Researcher: The target is a STAS domain-containing protein from Oleispira, possibly just one domain of it: MSEGHQVECGERMTIEKVESLYSQLESALLEHGKIELIADRVQQCDTASLQLIVNLLKASKQQGHSVIWIKPSQAIINVAELLGLIEPLELTQHIVR

The starting design is an 87-residue minibinder: SVSEEERKRIYELGKKEGIKDTMIELFLNFLYLPNPIILYNTVKKVVRYKKKYGKFLKEMIEIVKDESLKKSKEVIKEAVEEVEKEQ

Here is the predicted structure of the unmutated complex.
Amino acid sequence: MSEGHQVECGERMTIEKVESLYSQLESALLEHGKIELIADRVQQCDTASLQLIVNLLKASKQQGHSVIWIKPSQAIINVAELLGLIEPLELTQHIVR
Amino acid sequence: SVSEEERKRIYELGKKEGIKDTMIELFLNFLYLPNPIILYNTVKKVVRYKKKYGKFLKEMIEIVKDESLKKSKEVIKEAVEEVEKEQ
């Protein structure tokens, strides 16, 4: 039973890192159809990076592909909440109330 | 909003300047960021990352004519010019 391809987000989700990461994700989606974003170690993220991920999620759905978060860090959640991106990033189920 | 004709011109410009479609779409998204402080700082960070993105952003806002985007265009221009003065 094959599972989704896992991609490590690292500690910094910033524009310098994510432009490269986005290329990696595009290639992986062509090969696997499903990607799991391992994001438990992300300590820092920025607006441009989160917007790129929003664009990735939209594009993947249009192609019938799947991108899901695995253990997104509180740093990601906090910035996404601040920017109003929880829903576009599909982080709703990861919010602790 | 950005018309379909304007979007086409913007994508053609980005292709000519070696900018990937995903980055062009990101830059179009900047026009709709509602918080001008966040927009300003975001643009500065992107321009510091690569100078060609500053050039593209300035050209992109000149193509877009919608008056409702005037404030966003001004913020983008100011952020790009601020980083250009630093360099």

Where does it sit?

Modeller: On a mostly helical surface, where the target's Ile15, Ala48 and Leu52 offer hydrophobic packing among Glu19, Tyr22, Asp46, Thr47, Gln51 and Asn55. All structures and outcomes here are computed, not measured. Each variant carries one swap in the binder and is compared with the parent, the best design so far.

Researcher: What does Asn29His do, in the binder's second helix?

Modeller: It scores far below the parent. Asn29 hydrogen-bonds to the target's Asn55, whereas histidine packs against the target's Gln51 without making that bond. The ring probably cannot place a polar atom where the small amide does.

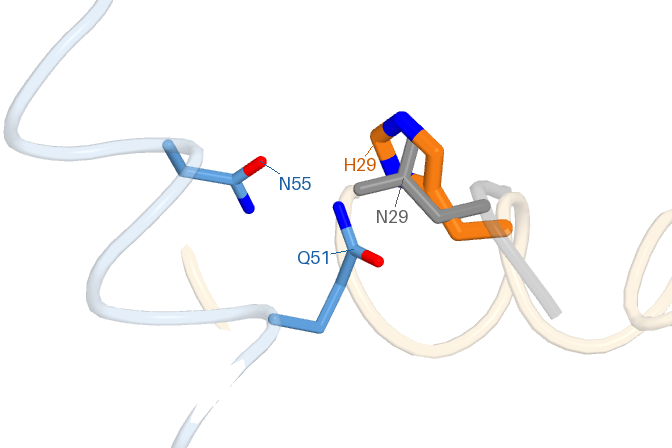
Asn29His beside the target's Gln51 and Asn55, with the old side chain gray, the new one orange and target residues blue. Each close-up shows one of several predicted models, with close polar atoms joined by dashes; the text goes by what most predictions agree on, which may be fewer bonds.

Researcher: And Met60Leu, in the fourth helix?

Modeller: That is a predicted gain, and it becomes the parent. Neither side chain keeps in contact with the target, but the binder's Tyr53 now packs against the target's Glu19 as well as hydrogen-bonding to it. The effect looks indirect: the less flexible leucine may settle the helix carrying Tyr53.

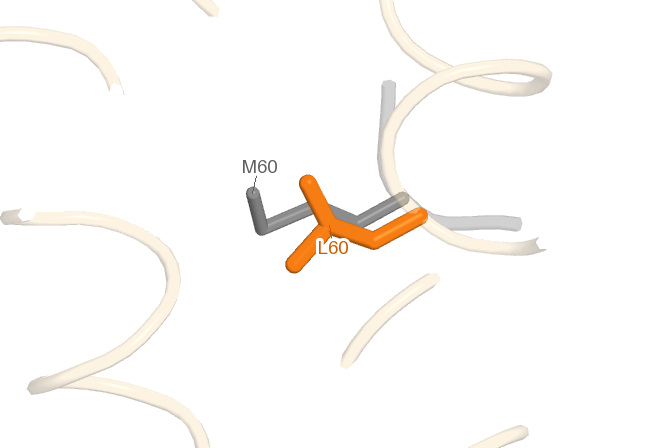
Met60Leu, with no target residue near enough to draw.

Researcher: How does Leu33Ile fare, in the loop after the second helix?

Modeller: The modelled interaction gets much weaker. Leu33 rests against the target's Thr47, which isoleucine only grazes, and the binder's Tyr53 stops packing on the target's Glu19. These are small changes to account for so large a drop.

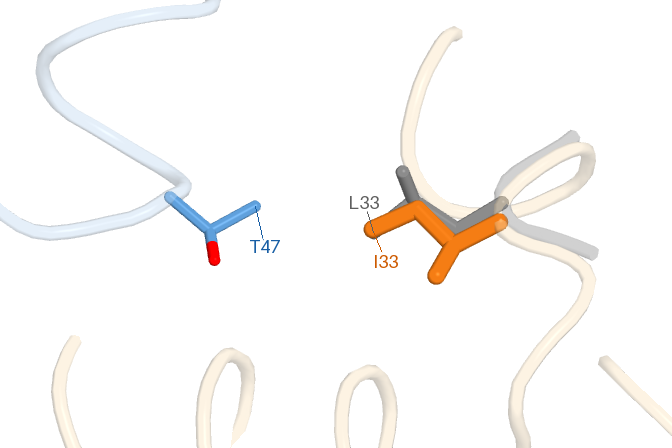
Leu33Ile near the target's Thr47.

Researcher: What about Glu25Ser, in the second helix?

Modeller: It ranks far worse. Both residues merely brush the target's Asn55, but elsewhere the binder's Asn29 loses its packing on the target's Gln51, and its Tyr53 loses packing on the target's Glu19. Serine favors helices less than glutamate does, so it may unsettle a helix that presents several interface residues.

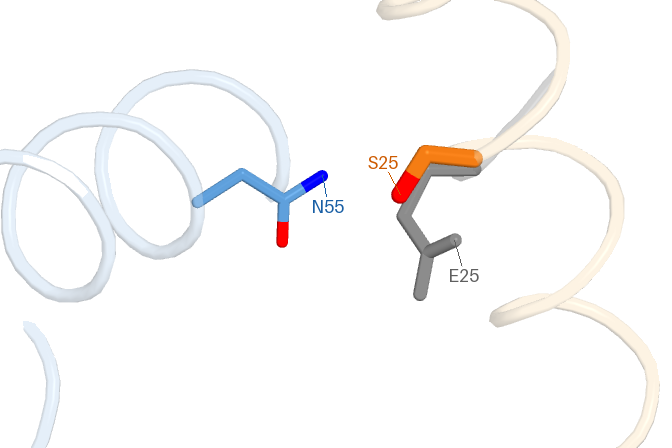
Glu25Ser near the target's Asn55.

Researcher: Next door, what does Leu26His give?

Modeller: A far poorer predicted binder. Leu26 nestles against the target's Ala48, Gln51 and Leu52, and with histidine the prediction finds no reliable placement for the binder. A polar ring is probably a poor match, in shape and chemistry, for this largely hydrophobic spot.

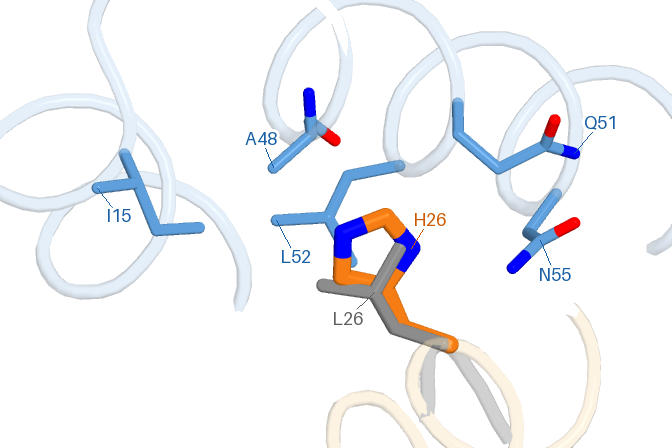
Leu26His laid onto the parent's pose, with the target's Ile15, Ala48, Gln51, Leu52 and Asn55.

Researcher: How about Tyr53Met, in the fourth helix?

Modeller: A large predicted loss. Tyr53 both hydrogen-bonds to the target's Glu19 and packs against it, while the methionine variant has no trustworthy bound arrangement. Methionine has neither the ring nor a hydroxyl to donate to a carboxylate, which may be why.

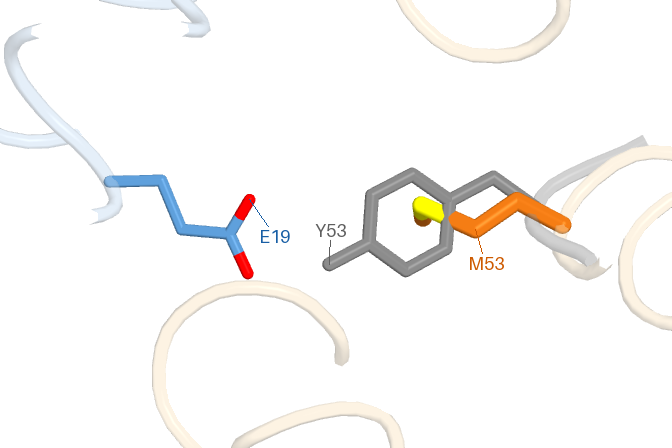
Tyr53Met laid onto the parent's pose, near the target's Glu19.

Researcher: What happens with Thr22Phe, in the second helix?

Modeller: It scores above the parent and takes its place, keeping Met60Leu. Threonine packs only on the target's Tyr22, whereas phenylalanine reaches the target's Glu19 too. The broad ring plausibly covers this surface better, enough to offset lost packing between the binder's Met23 and the target's Leu52, and between the binder's Tyr53 and the target's Glu19.

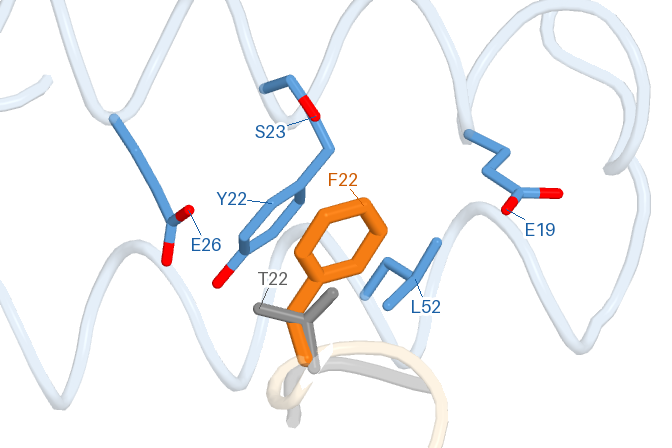
Thr22Phe among the target's Glu19, Tyr22, Ser23, Glu26 and Leu52.

Researcher: On that parent, what does Tyr53Asn do?

Modeller: It ranks worse. Asparagine seems too short to reach the target's Glu19, and the tyrosine's hydrogen bond disappears. The binder's Lys20 picks up a salt bridge to that glutamate, and its Phe22 and Met23 gain packing on the target's Leu52, though its Asn29 comes away from the target's Gln51. Those new contacts may cushion the loss.

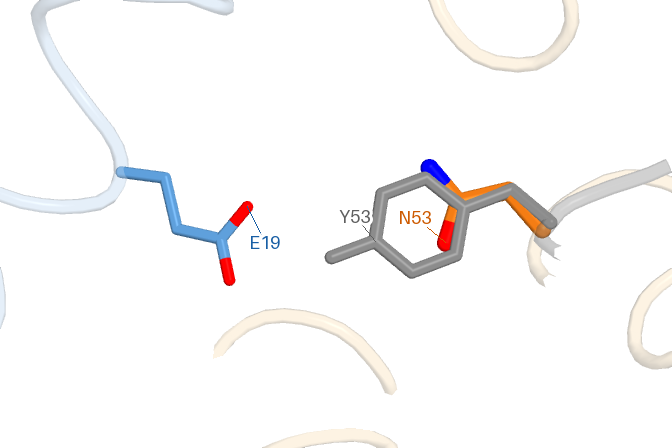
Tyr53Asn near the target's Glu19.

Researcher: And Thr42Asn, in the third helix?

Modeller: The predicted interaction weakens sharply. Thr42 lies against the target's Thr47, and with asparagine the binder's position becomes uncertain. Threonine's compact shape and methyl group may suit a close fit that a more polar amide cannot reproduce.

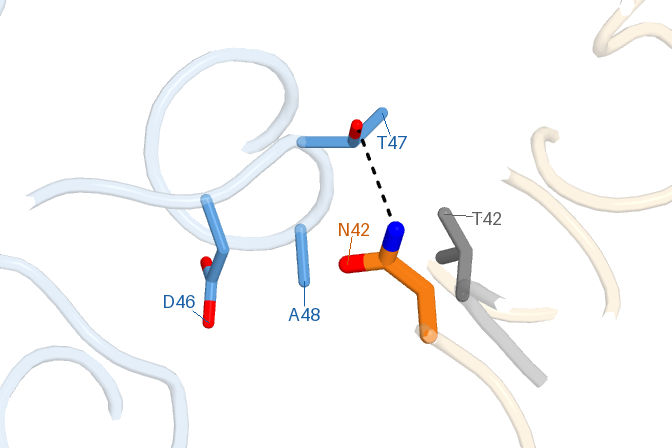
Thr42Asn beside the target's Asp46, Thr47 and Ala48.

Researcher: What comes of Leu26Trp?

Modeller: It scores far below the parent. In place of leucine's fit against the target's Ala48, Gln51 and Leu52, there is no convincing docked structure. Tryptophan is largely hydrophobic, so the likely trouble is its bulk.

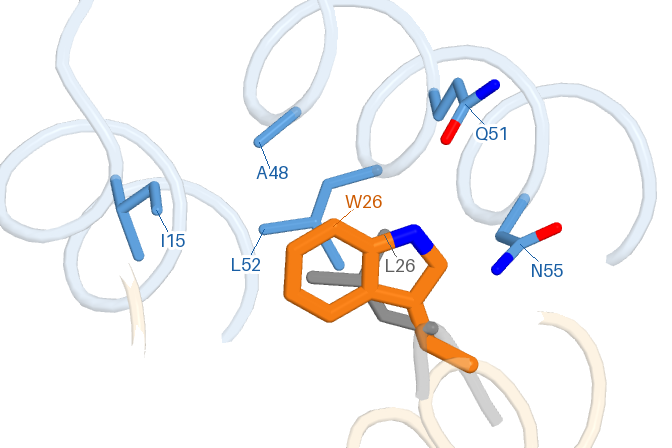
Leu26Trp with the target's Ile15, Ala48, Gln51, Leu52 and Asn55.

Researcher: How does Lys50Tyr do, in the loop after the third helix?

Modeller: It is a much poorer predicted binder. Lys50 forms a salt bridge with the target's Glu19, while tyrosine makes no lasting contact with the target. The binder's Ile38 also loses its packing on the target's Thr47. The positive charge appears to matter here.

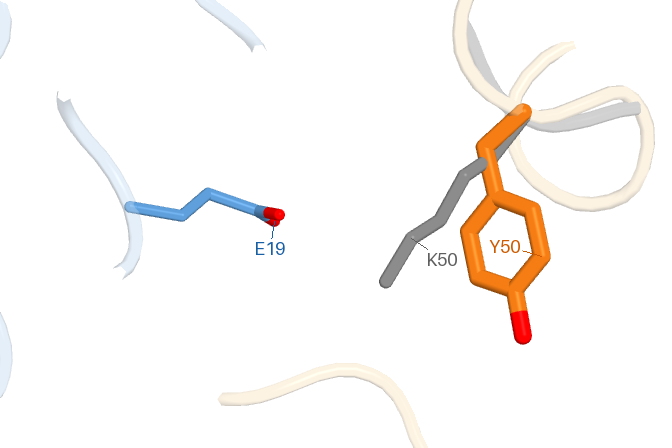
Lys50Tyr near the target's Glu19.

Researcher: What about Met23Lys, in the second helix?

Modeller: That brings a large predicted loss. Met23 packs on the target's Ile15 and Glu19, and the lysine variant cannot be placed with confidence. Even with a glutamate nearby, tucking a charge against the target's hydrophobic Ile15 probably costs too much.

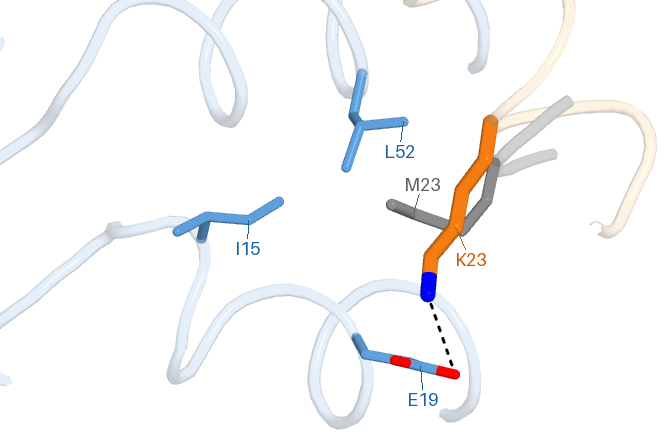
Met23Lys among the target's Ile15, Glu19 and Leu52.

Researcher: And Leu26Phe?

Modeller: It ranks far worse. The ring keeps the target's Gln51 and Leu52 and reaches its Ile15 and Asn55, but leaves its Ala48. The binder's Met23 shifts from the target's Ile15 to Leu52, and the binder's Leu33 meets the target's Gln51. Packing is also lost between the binder's Asn29 and that glutamine, and between its Ile38 and the target's Thr47. Together with histidine and tryptophan, this suggests that rings fit badly here, even when they touch more of the target.

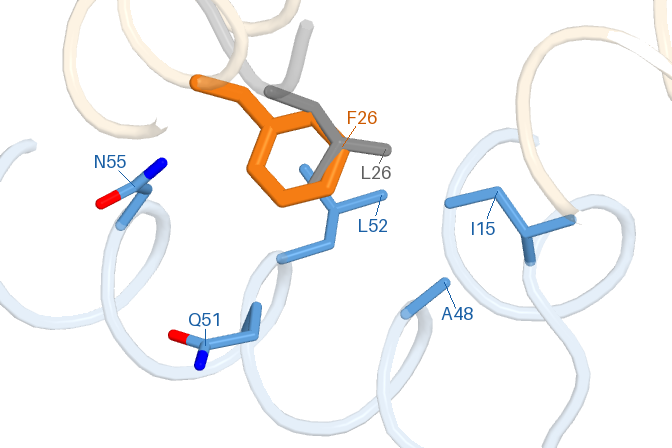
Leu26Phe with the target's Ile15, Ala48, Gln51, Leu52 and Asn55.

Researcher: What does Phe22Leu give?

Modeller: A much weaker modelled interaction. Leucine still packs on the target's Tyr22, but trades the target's Glu19 for Leu52. Threonine also misses that glutamate, so a flat ring spanning the target's Glu19 and Tyr22 seems to count for more than hydrophobicity alone.

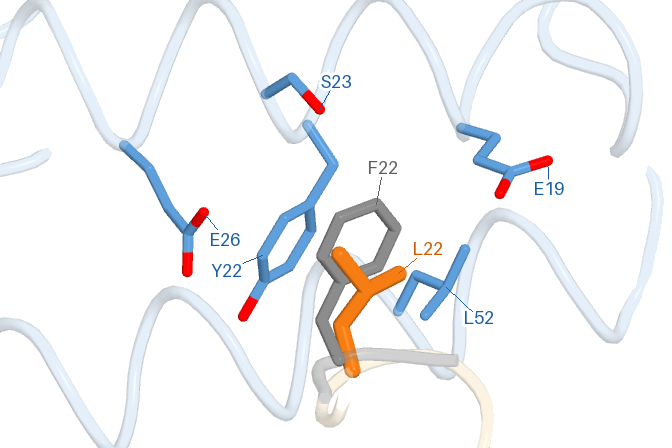
Phe22Leu among the target's Glu19, Tyr22, Ser23, Glu26 and Leu52.

Researcher: How does Tyr49Arg fare, in the third helix?

Modeller: It scores far below the parent. Tyr49 packs on the target's Ile15, Glu16 and Glu19 and hydrogen-bonds to the last. Arginine keeps the first two and forms a salt bridge with that Glu19, but no longer packs on it. The binder's Lys45 gains the target's Ile15 as its Met23 loses it, and the binder's Leu26 and Asn29 both come off the target's Gln51. A salt bridge apparently cannot replace the ring's support for the surrounding packing.

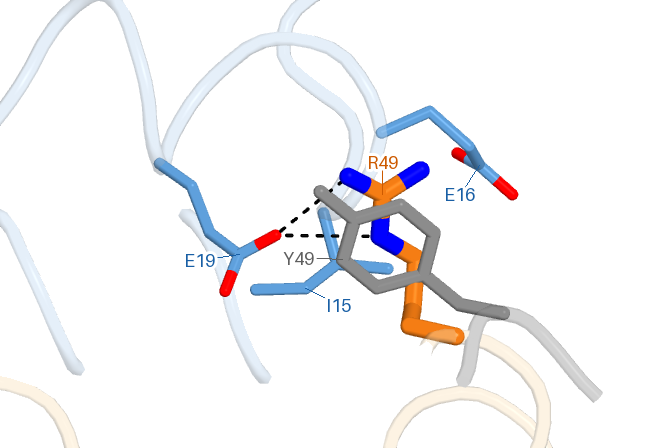
Tyr49Arg beside the target's Ile15, Glu16 and Glu19.

Researcher: What about Leu33Val?

Modeller: It ranks about level, so the parent stays. Valine loses touch with the target's Thr47, as does the binder's Ile38, and the binder's Lys20 drops its hydrogen bond to the target's Ser23. Meanwhile the binder's Tyr53 regains packing on the target's Glu19. Leucine's contact thus looks dispensable, and why isoleucine fares so badly, on an earlier parent, remains unclear.

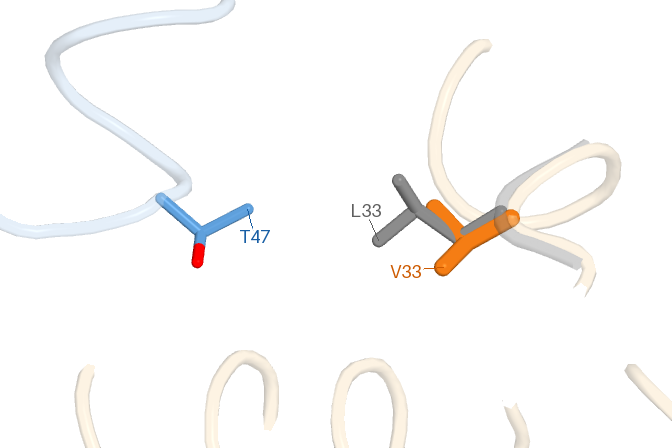
Leu33Val near the target's Thr47.

Researcher: And Lys50Arg?

Modeller: The modelled interaction is essentially unchanged, and lysine is kept. Arginine preserves the salt bridge to the target's Glu19. Set beside the tyrosine result, that suggests this position needs a long, positive side chain, and either one serves.

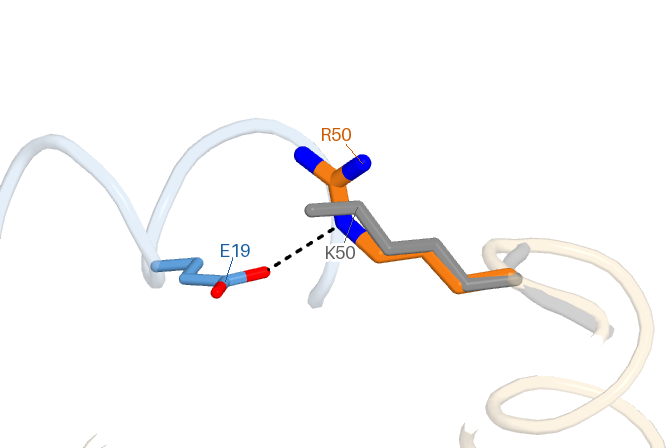
Lys50Arg near the target's Glu19.

Researcher: Which design comes out best overall?

Modeller: The one carrying Thr22Phe/Met60Leu, which ranks far better than the start and has a confidently predicted interface: SVSEEERKRIYELGKKEGIKDFMIELFLNFLYLPNPIILYNTVKKVVRYKKKYGKFLKELIEIVKDESLKKSKEVIKEAVEEVEKEQ

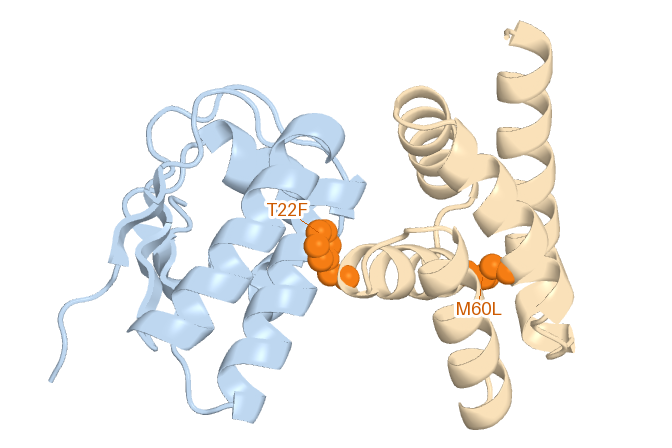
The final complex, with the target pale blue, the binder pale orange and the side chains that differ from the start as orange spheres.

Researcher: So what does this target want from a binder?

Modeller: The predictions favor surrounding the target's Glu19 with both packing and polar partners. On the binder, that means tyrosines at 49 and 53 for hydrogen bonds, lysine or arginine at 50 for a salt bridge, and phenylalanine at 22 reaching across to the target's Tyr22.

Alongside, they favor the binder's Met23 against the target's Ile15, and its Leu26 against the target's Ala48, Gln51 and Leu52. Small side chains suit the binder's 29 and 42: asparagine bonding to the target's Asn55, and threonine resting on the target's Thr47. The binder's Lys45 pairs with the target's Asp46, and its Ile38 packs on the target's Thr47 and Leu83, though no variant tests either. With little or no direct contact, the binder's Glu25 and Leu60 are also preferred, perhaps as structural support.

The swaps to avoid, by these predictions, put rings at binder positions 26 or 29, a positive charge at 23 or 49, serine at 25, isoleucine at 33 or asparagine at 42, or remove the charge at 50 or the rings at 22 and 53.